# Side-chain recognition between an antibody Fv and a cupin domain

The target is the (S)-ureidoglycine aminohydrolase cupin domain-containing protein from Rhizobiaceae.

Target sequence: MSLLIKFDQSKLGTPVTRKCDPEKLVEGDPTYSTWAFEDARNGEVITGIWEATPGSNHSIKGEKFEFCHLLEGVIELTEQGQEPRIFRKGDSFMMKPGYVGIWKTIETVRKIYVIVG

Starting Fv, numbered sequentially along each of VH and VL: VH: EVQLQESGPSLVKPSQTLSLTCSVTGDSVTSDSWSWIRKFPGNKLEYMGYIFFSGWTLYHPSLKSRISITRDTSKNQYYLQLNSVTTEDTATYYCARVKDYYWGQGTSVTVSS VL: DIVLTQSPATLSVTPGDSVSLSCRASQSVYKFLHWYQQKSHESPRLLIKYASTLASGIPSRFSGSGSGTDFTLSINSVETEDFGMYFCQQNAFSPPTFGGGTKLEIK

Modelled complex:
Amino acid sequence: MSLLIKFDQSKLGTPVTRKCDPEKLVEGDPTYSTWAFEDARNGEVITGIWEATPGSNHSIKGEKFEFCHLLEGVIELTEQGQEPRIFRKGDSFMMKPGYVGIWKTIETVRKIYVIVG
Amino acid sequence: EVQLQESGPSLVKPSQTLSLTCSVTGDSVTSDSWSWIRKFPGNKLEYMGYIFFSGWTLYHPSLKSRISITRDTSKNQYYLQLNSVTTEDTATYYCARVKDYYWGQGTSVTVSS
Amino acid sequence: DIVLTQSPATLSVTPGDSVSLSCRASQSVYKFLHWYQQKSHESPRLLIKYASTLASGIPSRFSGSGSGTDFTLSINSVETEDFGMYFCQQNAFSPPTFGGGTKLEIK
């Protein structure tokens, strides 16, 4: 059995779909879709593909680390105490433990994510 | 059903601090995000800033050196302070709930010596 | 800041006419363009959100279209209660900004 896993968008199944928790909602009525891929290190490392429709939510990482690579869309991220920043298709970034900010989905976004923690 | 009511002085002298209150009923000030918006003479509208459910604030860049938005959960109110006002701050001031763009009645403030 | 330019500044019509109001953004705001109505001595009321979605309680004679930089608010068969100011507003990028307004008045 191979230990090399491709994040193949052409083979995605049915996602788990959810709405924003009311306590994290800032604006709009975004819908989140998650395609969970492989876990590693007994669930400490979580990977997958995620989508969000337009809207804004608080993004609070606590003790978690998250790497993101945008496959589609446009977002504006505003870290607490910082100026807003725009990210688009092809951009990569990470949110380190302790990150607090606003995630605004301007155009439906799809990302590859890796979460540790 | 949410209700938003602005209150505060209708006249403020230049160089003083403008302080306004938004009283919220039908919703909790800590369960949503709230904004202040003003309308100048001549119908120009300007978003001034937000206070988010977490207590974090985001201000219009042109105002960030002199604006403060705060809240009091026990009174279910949130507030605007605008320091060092000039006659150019004469406007009608509105509070608003962010998620559904619902505005209060507005309160008129004149800055004059 | 993103500038929204509304035209015409004033539009004089007879009840029953159908009209279109324009809002142009200085750069793409995608679908994050909203329309408000403000009648004399009232607060603004949301009509259209996200370019084309009718807000709750708004009559179906109102509609919105567009994306990117060019947006239109349409009123099919203007009624007497529709006279007043109309503003567009974007919140795609911080800070949110408003257009200068179009006054809809009786001819």
């Amino acid at each position: 059995m191979s230990l090399l896993i491709k994040f193949d968008q052409s083979k995605l199944g049915t996602p788990v779909t959810r709405k924003c928790d009311p306590e994290k909602l800032v604006e709009g009525d975004p819908t989140y879709s998650t395609w969970a891929f492989e876990d590693a290190r007994n669930g400490e490392v979580i990977t997958g593909i995620w989508e969000a429709t337009p809207g804004s939510n608080h993004s609070i990482k606590g003790e978690k680390f998250e790497f993101c690579h945008l496959l589609e869309g446009v977002i504006e991220l505003t870290e607490q105490g910082q100026e807003p920043r725009i990210f688009r298709k092809g951009d990569s970034f990470m949110m380190k433990p302790g990150y607090v900010g606003i995630w605004k989905t301007i155009e439906t976004v799809r990302k590859i994510y890796v979460i540790v923690g | 059903e949410v209700q938003l009511q602005e209150s505060g002085p209708s006249l403020v002298k230049p160089s003083q601090t403008l302080s306004l209150t938004c009283s919220v009923t039908g919703d909790s000030v800590t369960s949503d995000s709230w904004s202040w918006i003003r309308k100048f003479p001549g119908n120009k509208l300007e978003y001034m800033g937000y206070i988010f459910f977490s207590g974090w604030t985001l201000y219009h860049p042109s105002l960030k050196s002199r604006i403060s938005i705060t809240r009091d959960t026990s009174k279910n109110q949130y507030y605007l302070q605008l320091n060092s006002v000039t006659t150019e701050d004469t406007a009608t001031y509105y509070c608003a709930r962010v998620k559904d763009y619902y505005w209060g009645q507005g309160t008129s403030v004149t800055v004059s010596s | 800041d993103i500038v929204l330019t509304q035209s015409p500044a004033t539009l004089s019509v007879t009840p029953g006419d159908s009209v279109s109001l324009s809002c142009r953004a200085s750069q793409s705001v995608y679908k994050f363009l909203h329309w408000y109505q403000q009648k004399s001595h009232e607060s603004p009321r949301l009509l259209i959100k996200y370019a084309s979605t009718l807000a709750s309680g708004i009559p179906s004679r109102f509609s919105g279209s567009g994306s990117g930089t060019d947006f239109t608010l349409s009123i099919n068969s203007v009624e007497t209660e529709d006279f007043g100011m109309y503003f567009c507003q974007q919140n795609a990028f911080s800070p949110p900004t408003f257009g200068g307004g179009t006054k809809l008045e009786i001819k």

All structures here are computer models, and their binding effects are predicted rather than measured.

## 1. VL F93W

The VL F93W variant shows poorer predicted binding than the starting design, which remains the template, the best design so far. In CDR-L3, F93 rests against target I86 and I106, two nonpolar strand residues well suited to a phenyl ring. The variant cannot be placed reliably, so its contacts are unknown. Tryptophan's larger double ring may fit this patch less comfortably.

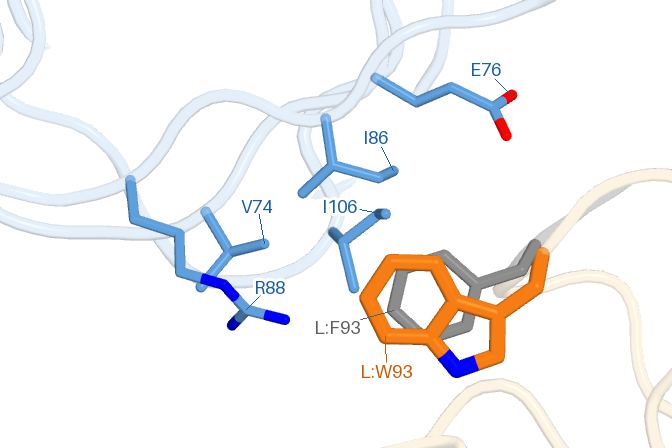
VL F93W near target I86, R88 and I106, with the old side chain in gray, the new one in orange and target residues in blue. These views use one predicted model apiece and draw its polar contacts as dashes; some don't hold up in repeat predictions, and the text doesn't count them.

## 2. VH W56S

The VH W56S variant is expected to bind less tightly than the template and is set aside. W56, in CDR-H2, spreads its indole across target T78, E79, Q80, G101 and I102. No dependable model of the serine complex emerges, but so short a side chain presumably leaves much of that surface uncovered.

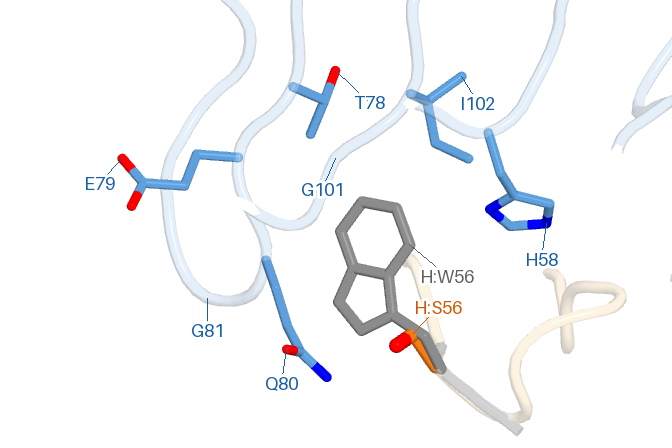
VH W56S, overlaid on the template's pose, near target T78, E79, Q80, G101 and I102.

## 3. VL F32M

The binder with VL F32M is predicted to bind far more avidly than the template. In CDR-L1, F32 lies against target P54, K104 and I106; methionine keeps the last two and gives up P54. New contacts appear elsewhere: VH V98 meets target E27, VL Y50 hydrogen-bonds to the same glutamate, and VL S94 reaches target P84. Replacing a rigid ring with a flexible nonpolar chain may let the surrounding loops settle closer. This candidate becomes the template.

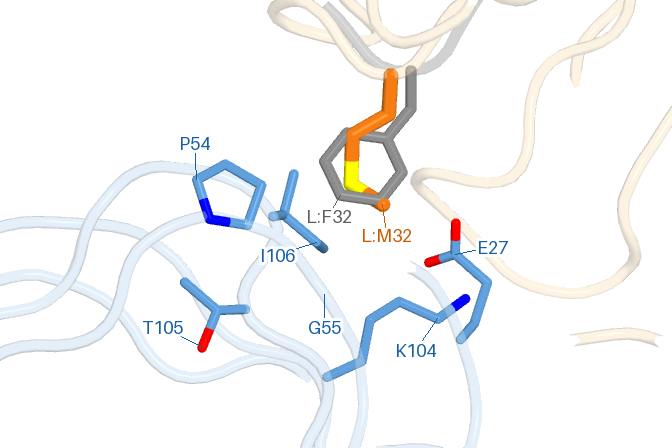
VL F32M near target E27, P54, K104 and I106.

## 4. VH F53S

For VH F53S, the predicted binding verdict is strongly unfavorable. F53, in CDR-H2, leans on target E23, K24 and H58, and the variant has no trustworthy bound arrangement. Removing the ring may cost packing that nothing else in this particular template makes up for. The substitution is not adopted here.

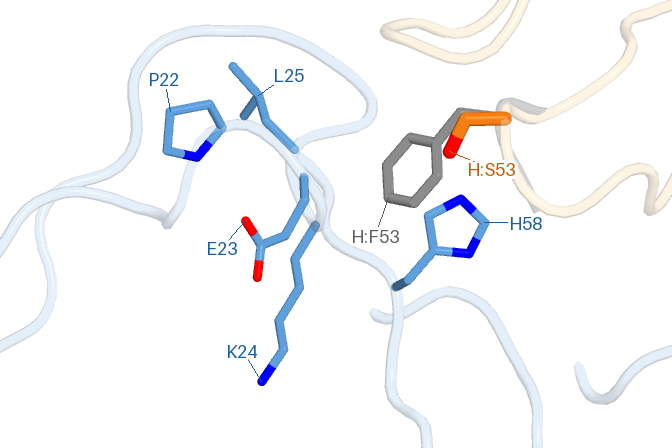
VH F53S, overlaid on the template's pose, near target E23, K24 and H58.

## 5. VH F52M + VH W56H

The binder bearing VH F52M + VH W56H is predicted to hold the target much less well than the template. F52 covers target V26, H58 and I102, while W56 shares I102 and extends toward Q80. Both large CDR-H2 rings change at once, one to a flexible chain and the other to a smaller, more polar ring. Lost packing is plausible, but the complex is uncertain and neither substitution can be singled out. Both are dropped.

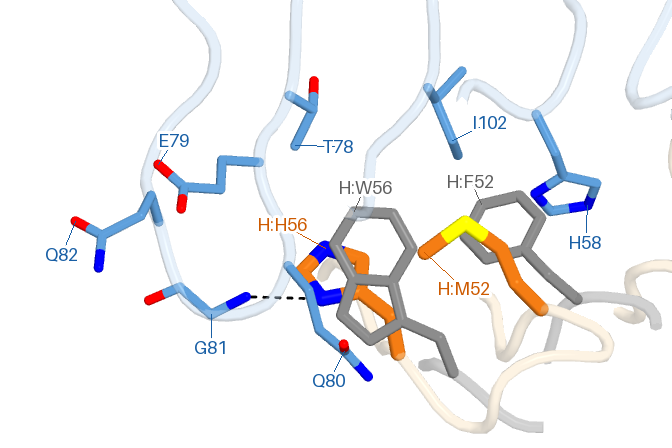
VH F52M + VH W56H near target H58, T78, Q80 and I102.

## 6. VH Y101E

The VH Y101E variant shows much poorer predicted binding and is discarded. Y101, in CDR-H3, both lies against and hydrogen-bonds to E27 in a target loop. The variant's position is unresolved, but the chemistry suggests a cause: glutamate removes the ring and its hydroxyl donor and would bring one negative charge up to another.

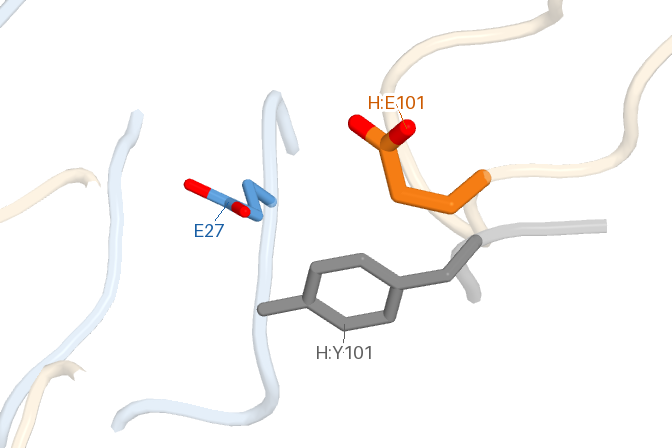
VH Y101E near target E27.

## 7. VH F53Y + VL N91S

The VH F53Y + VL N91S variant is expected to bind far less tightly than the template, which stands. Tyrosine adds a hydroxyl to the ring beside target E23, K24 and H58. Serine shortens a CDR-L3 residue that has a backbone hydrogen bond with target K104, a kind of bond that need not depend on the side chain. With no reliable model of the complex, the contacts do not explain the loss.

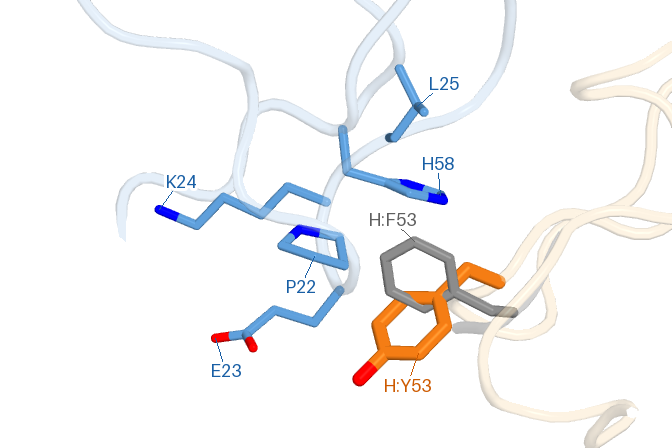
VH F53Y, overlaid on the template's pose, near target E23, K24 and H58.

## 8. VH S54M + VL K31S

The binder with VH S54M + VL K31S is predicted to bind more avidly than the template. In CDR-H2, S54 only grazes target H58, whereas the longer methionine reaches the nonpolar side chain of target I60. VL position 31 has no lasting target contact as either lysine or serine. Nearby, VH F53 lets go of target K24 and VH W56 of target E79. The new hydrophobic contact is the likeliest source of the gain, though the pair is not separated. Both substitutions enter the template.

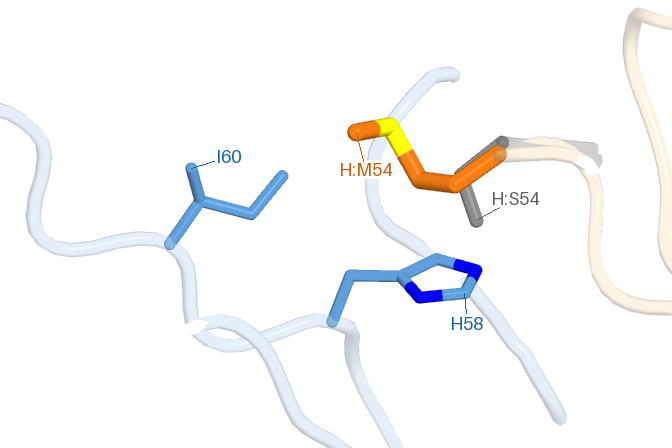
VH S54M near target H58 and I60.

## 9. VH F52V + VL Y30P

Looking at VH F52V + VL Y30P, the computed binding verdict is unfavorable. Valine keeps target H58 but falls short of V26 and I102. Proline, in CDR-L1, still touches target I106 and E107 but loses tyrosine's contact with V74 and its hydrogen bond to R88. VH K99 also loses a main-chain hydrogen bond with target V26, and VL S94 leaves target P84. Shorter side chains seem to loosen the interface on both chains, and the template is kept.

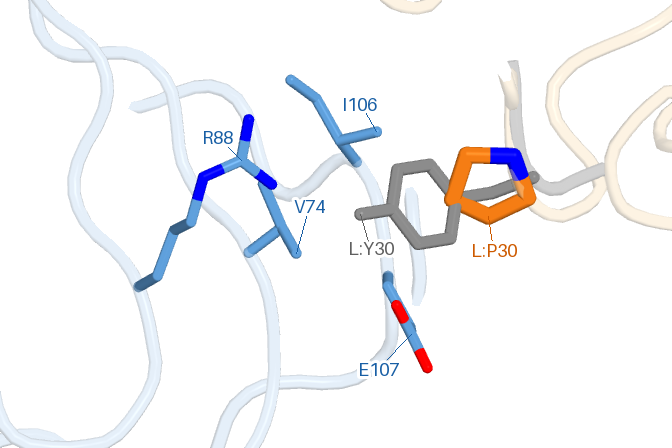
VL Y30P near target V74, R88, I106 and E107.

## 10. VH V98R + VL F93Y

The binder bearing VH V98R + VL F93Y is predicted to hold the target far less well than the template and goes no further. V98, in CDR-H3, sits against target V26 and E27, and F93 against target I86 and I106. Arginine might seem a natural partner for E27, but a long, charged chain may not fit where a compact valine does. This is conjecture, since the complex is poorly defined and the tyrosine arrives with it.

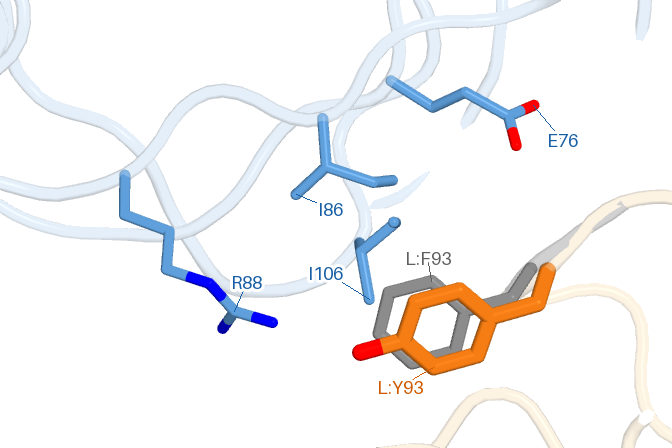
VL F93Y, overlaid on the template's pose, near target E76, I86, R88 and I106.

## 11. VH F52Y + VL Y30H

The VH F52Y + VL Y30H variant shows poorer predicted binding, leaving the template unchanged. Y52 touches the same target residues as phenylalanine: V26, H58 and I102. H30 keeps target V74, I106 and E107, but hydrogen-bonds to E107 instead of R88. The contacts alone hardly explain the decline. The exchanged bond may be less useful, or the added hydroxyl on Y52 may be costly in largely nonpolar surroundings.

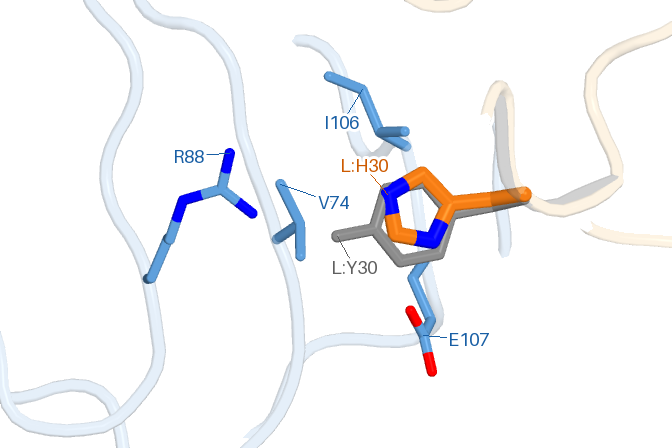
VL Y30H near target V74, R88, I106 and E107.

## 12. VH F52Q + VL Y50S

The VH F52Q + VL Y50S variant is expected to bind much less tightly than the template, and neither substitution is kept. Glutamine puts a polar amide in place of the ring between target V26, H58 and I102. Serine replaces a CDR-L2 tyrosine that hydrogen-bonds to target E27 and lies on G28 and P54. The variant has no convincing placement, and lost nonpolar surface at either site could be responsible.

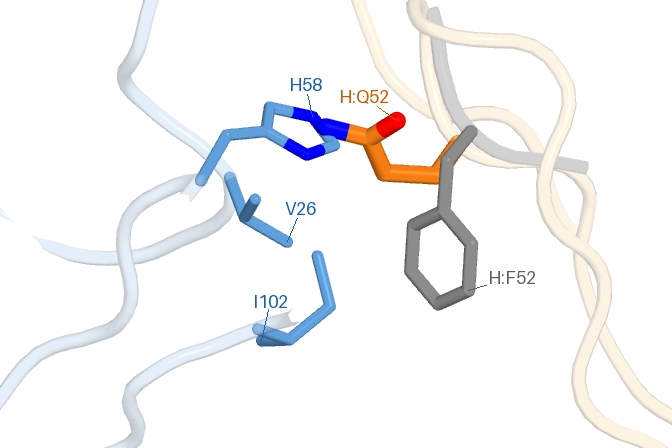
VH F52Q, overlaid on the template's pose, near target V26, H58 and I102.

## 13. VH F53I

The binder with VH F53I is predicted to bind more avidly than the template and takes its place. Phenylalanine touches target E23 and H58, while isoleucine touches only H58. No new contact accounts for the gain. With M54 now next door, a smaller residue may let CDR-H2 sit more easily against the target.

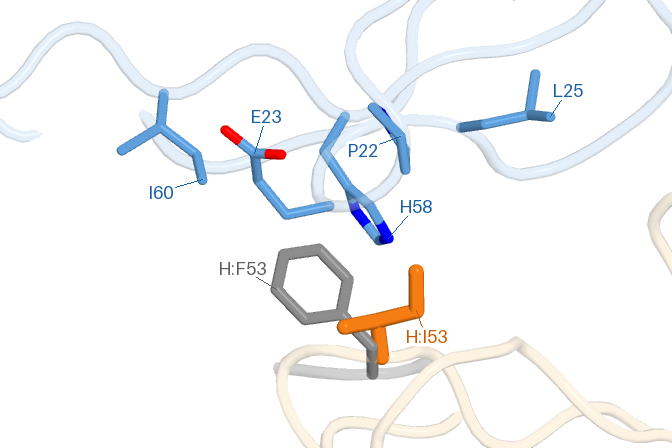
VH F53I near target E23, H58 and I60.

## 14. VL F93Y + VL S94T

For VL F93Y + VL S94T, the predicted binding verdict is neutral, and the template stays. Y93 keeps target I86 and trades contact with I106 for a hydrogen bond to R88. T94 preserves serine's backbone and side-chain hydrogen bonds to target E76 and its contact with P84, and adds a bond to K104. VH I53 also reaches target E23. The new bonds may merely offset lost packing and the cost of shedding water. Since Y93 is tolerated here, suspicion in candidate 10 falls more on VH V98R.

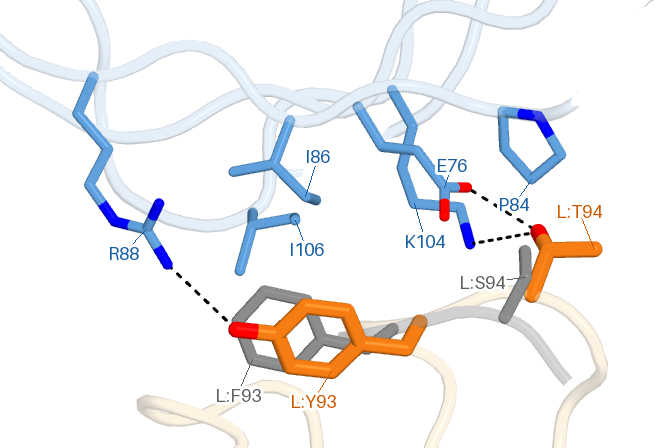
VL F93Y + VL S94T near target E76, P84, I86, R88, K104 and I106.

## 15. VL Y50T + VL S94A

The binder bearing VL Y50T + VL S94A is predicted to hold the target less well than the template. Y50 by now touches only target P54, and threonine makes no stable contact. Alanine retains the backbone hydrogen bond to target E76 but loses the side-chain bond and the contact with P84. VL M32 also parts from target K104. Removing a hydroxyl from an acidic partner is a plausible cost, though the effects cannot be separated. Both substitutions are set aside.

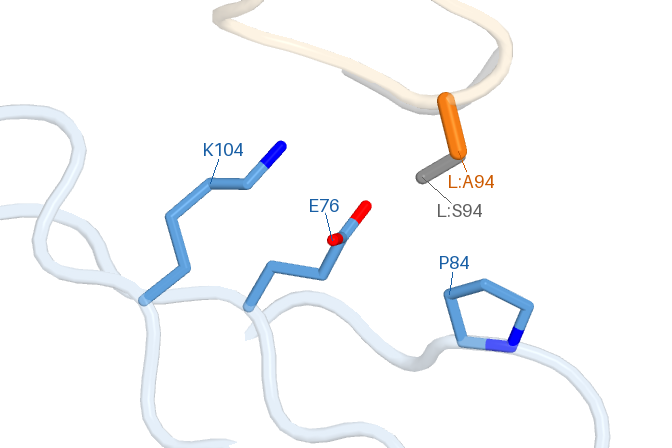
VL S94A near target E76, P84 and K104.

## 16. VH I53S + VL Y50L

The VH I53S + VL Y50L variant shows better predicted binding and becomes the template. Serine replaces isoleucine's packing against target H58 with a hydrogen bond to it. Leucine only brushes target P54, and VL M32 loses target K104. The new bond may help, but the same serine fared badly in candidate 4. Perhaps VH M54, absent then, now supplies the local packing and frees position 53 for a polar role. VL L50 could also contribute.

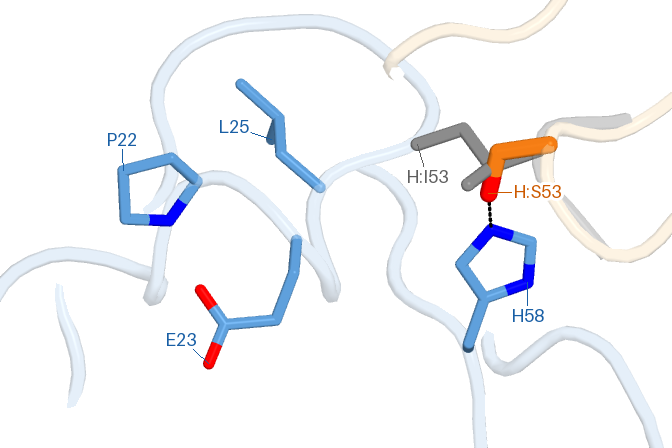
VH I53S near target E23, L25 and H58.

## 17. VH W56F

The VH W56F variant is expected to bind far less tightly than the template and is not retained. Tryptophan here spans target Q80, V100, G101 and I102; phenylalanine reaches only the first two. VH V98 also loses target V26, and VL S94 loses target P84. Aromatic character alone appears insufficient: the full breadth of the indole seems necessary, in keeping with the serine and histidine candidates.

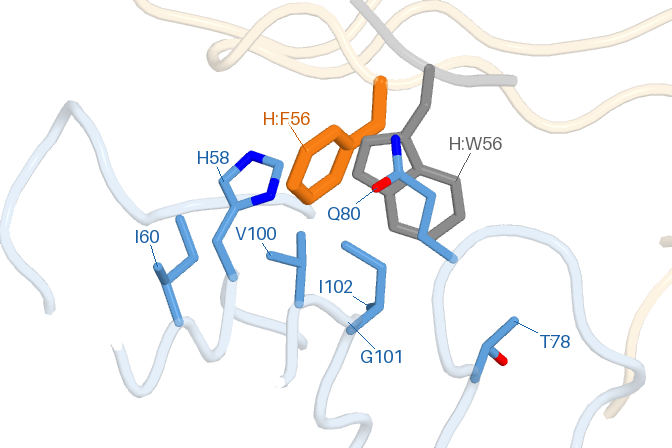
VH W56F near target Q80, V100, G101 and I102.

## The resulting design and what the target favors

The best design is candidate 16, which differs from the start by VH F53S + VH S54M + VL K31S + VL F32M + VL Y50L. Its predicted binding is far better than the starting design's, and its interface is modelled with confidence.

Final Fv: VH: EVQLQESGPSLVKPSQTLSLTCSVTGDSVTSDSWSWIRKFPGNKLEYMGYIFSMGWTLYHPSLKSRISITRDTSKNQYYLQLNSVTTEDTATYYCARVKDYYWGQGTSVTVSS VL: DIVLTQSPATLSVTPGDSVSLSCRASQSVYSMLHWYQQKSHESPRLLIKLASTLASGIPSRFSGSGSGTDFTLSINSVETEDFGMYFCQQNAFSPPTFGGGTKLEIK

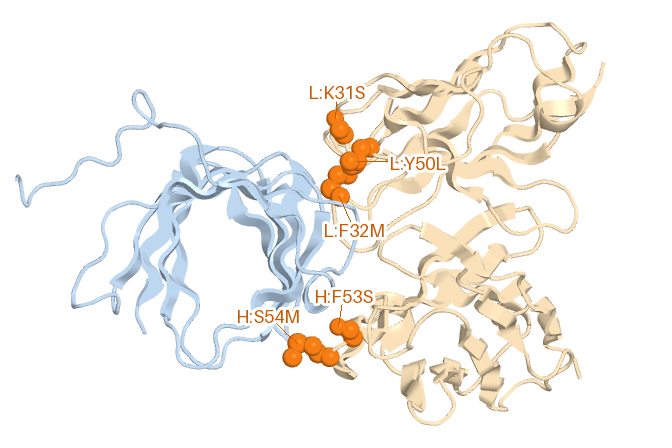
The final complex, with the target in pale blue, the binder in pale orange and side chains that differ from the start as orange spheres.

The predictions favor broad nonpolar cover from CDR-H2: VH W56 over target Q80 and V100 to I102, VH F52 against V26, H58 and I102, and VH M54 reaching H58 and I60. In this setting VH position 53 can be small, with serine bonding to target H58. On VL, they favor flexible M32 against target I106, an aromatic ring at 93 against I86, and Y30 lying on V74, I106 and E107 while bonding to R88.

The target's acidic residues are met mostly by neutral hydrogen-bond donors: E27 by VH Y101 and VL N91, and E76 by the hydroxyl of VL S94. Compact VH V98 fits against target V26 and E27, and VH K99 forms main-chain bonds with V26 and G28. A salt bridge from framework VH K64 to target E83 and a contact from VH L58 to target T78 are also present, though untested.

The predictions disfavor shrinking VH W56, enlarging VL F93 to tryptophan and placing an acid opposite target E27. Replacing VH F52 or VL Y30, putting arginine at VH 98 and removing the hydroxyl at VL 94 also look risky, though each was tried only alongside another substitution. Extra hydrogen bonds do not guarantee better predicted binding, and a residue disfavored in one template may be accepted once other positions change.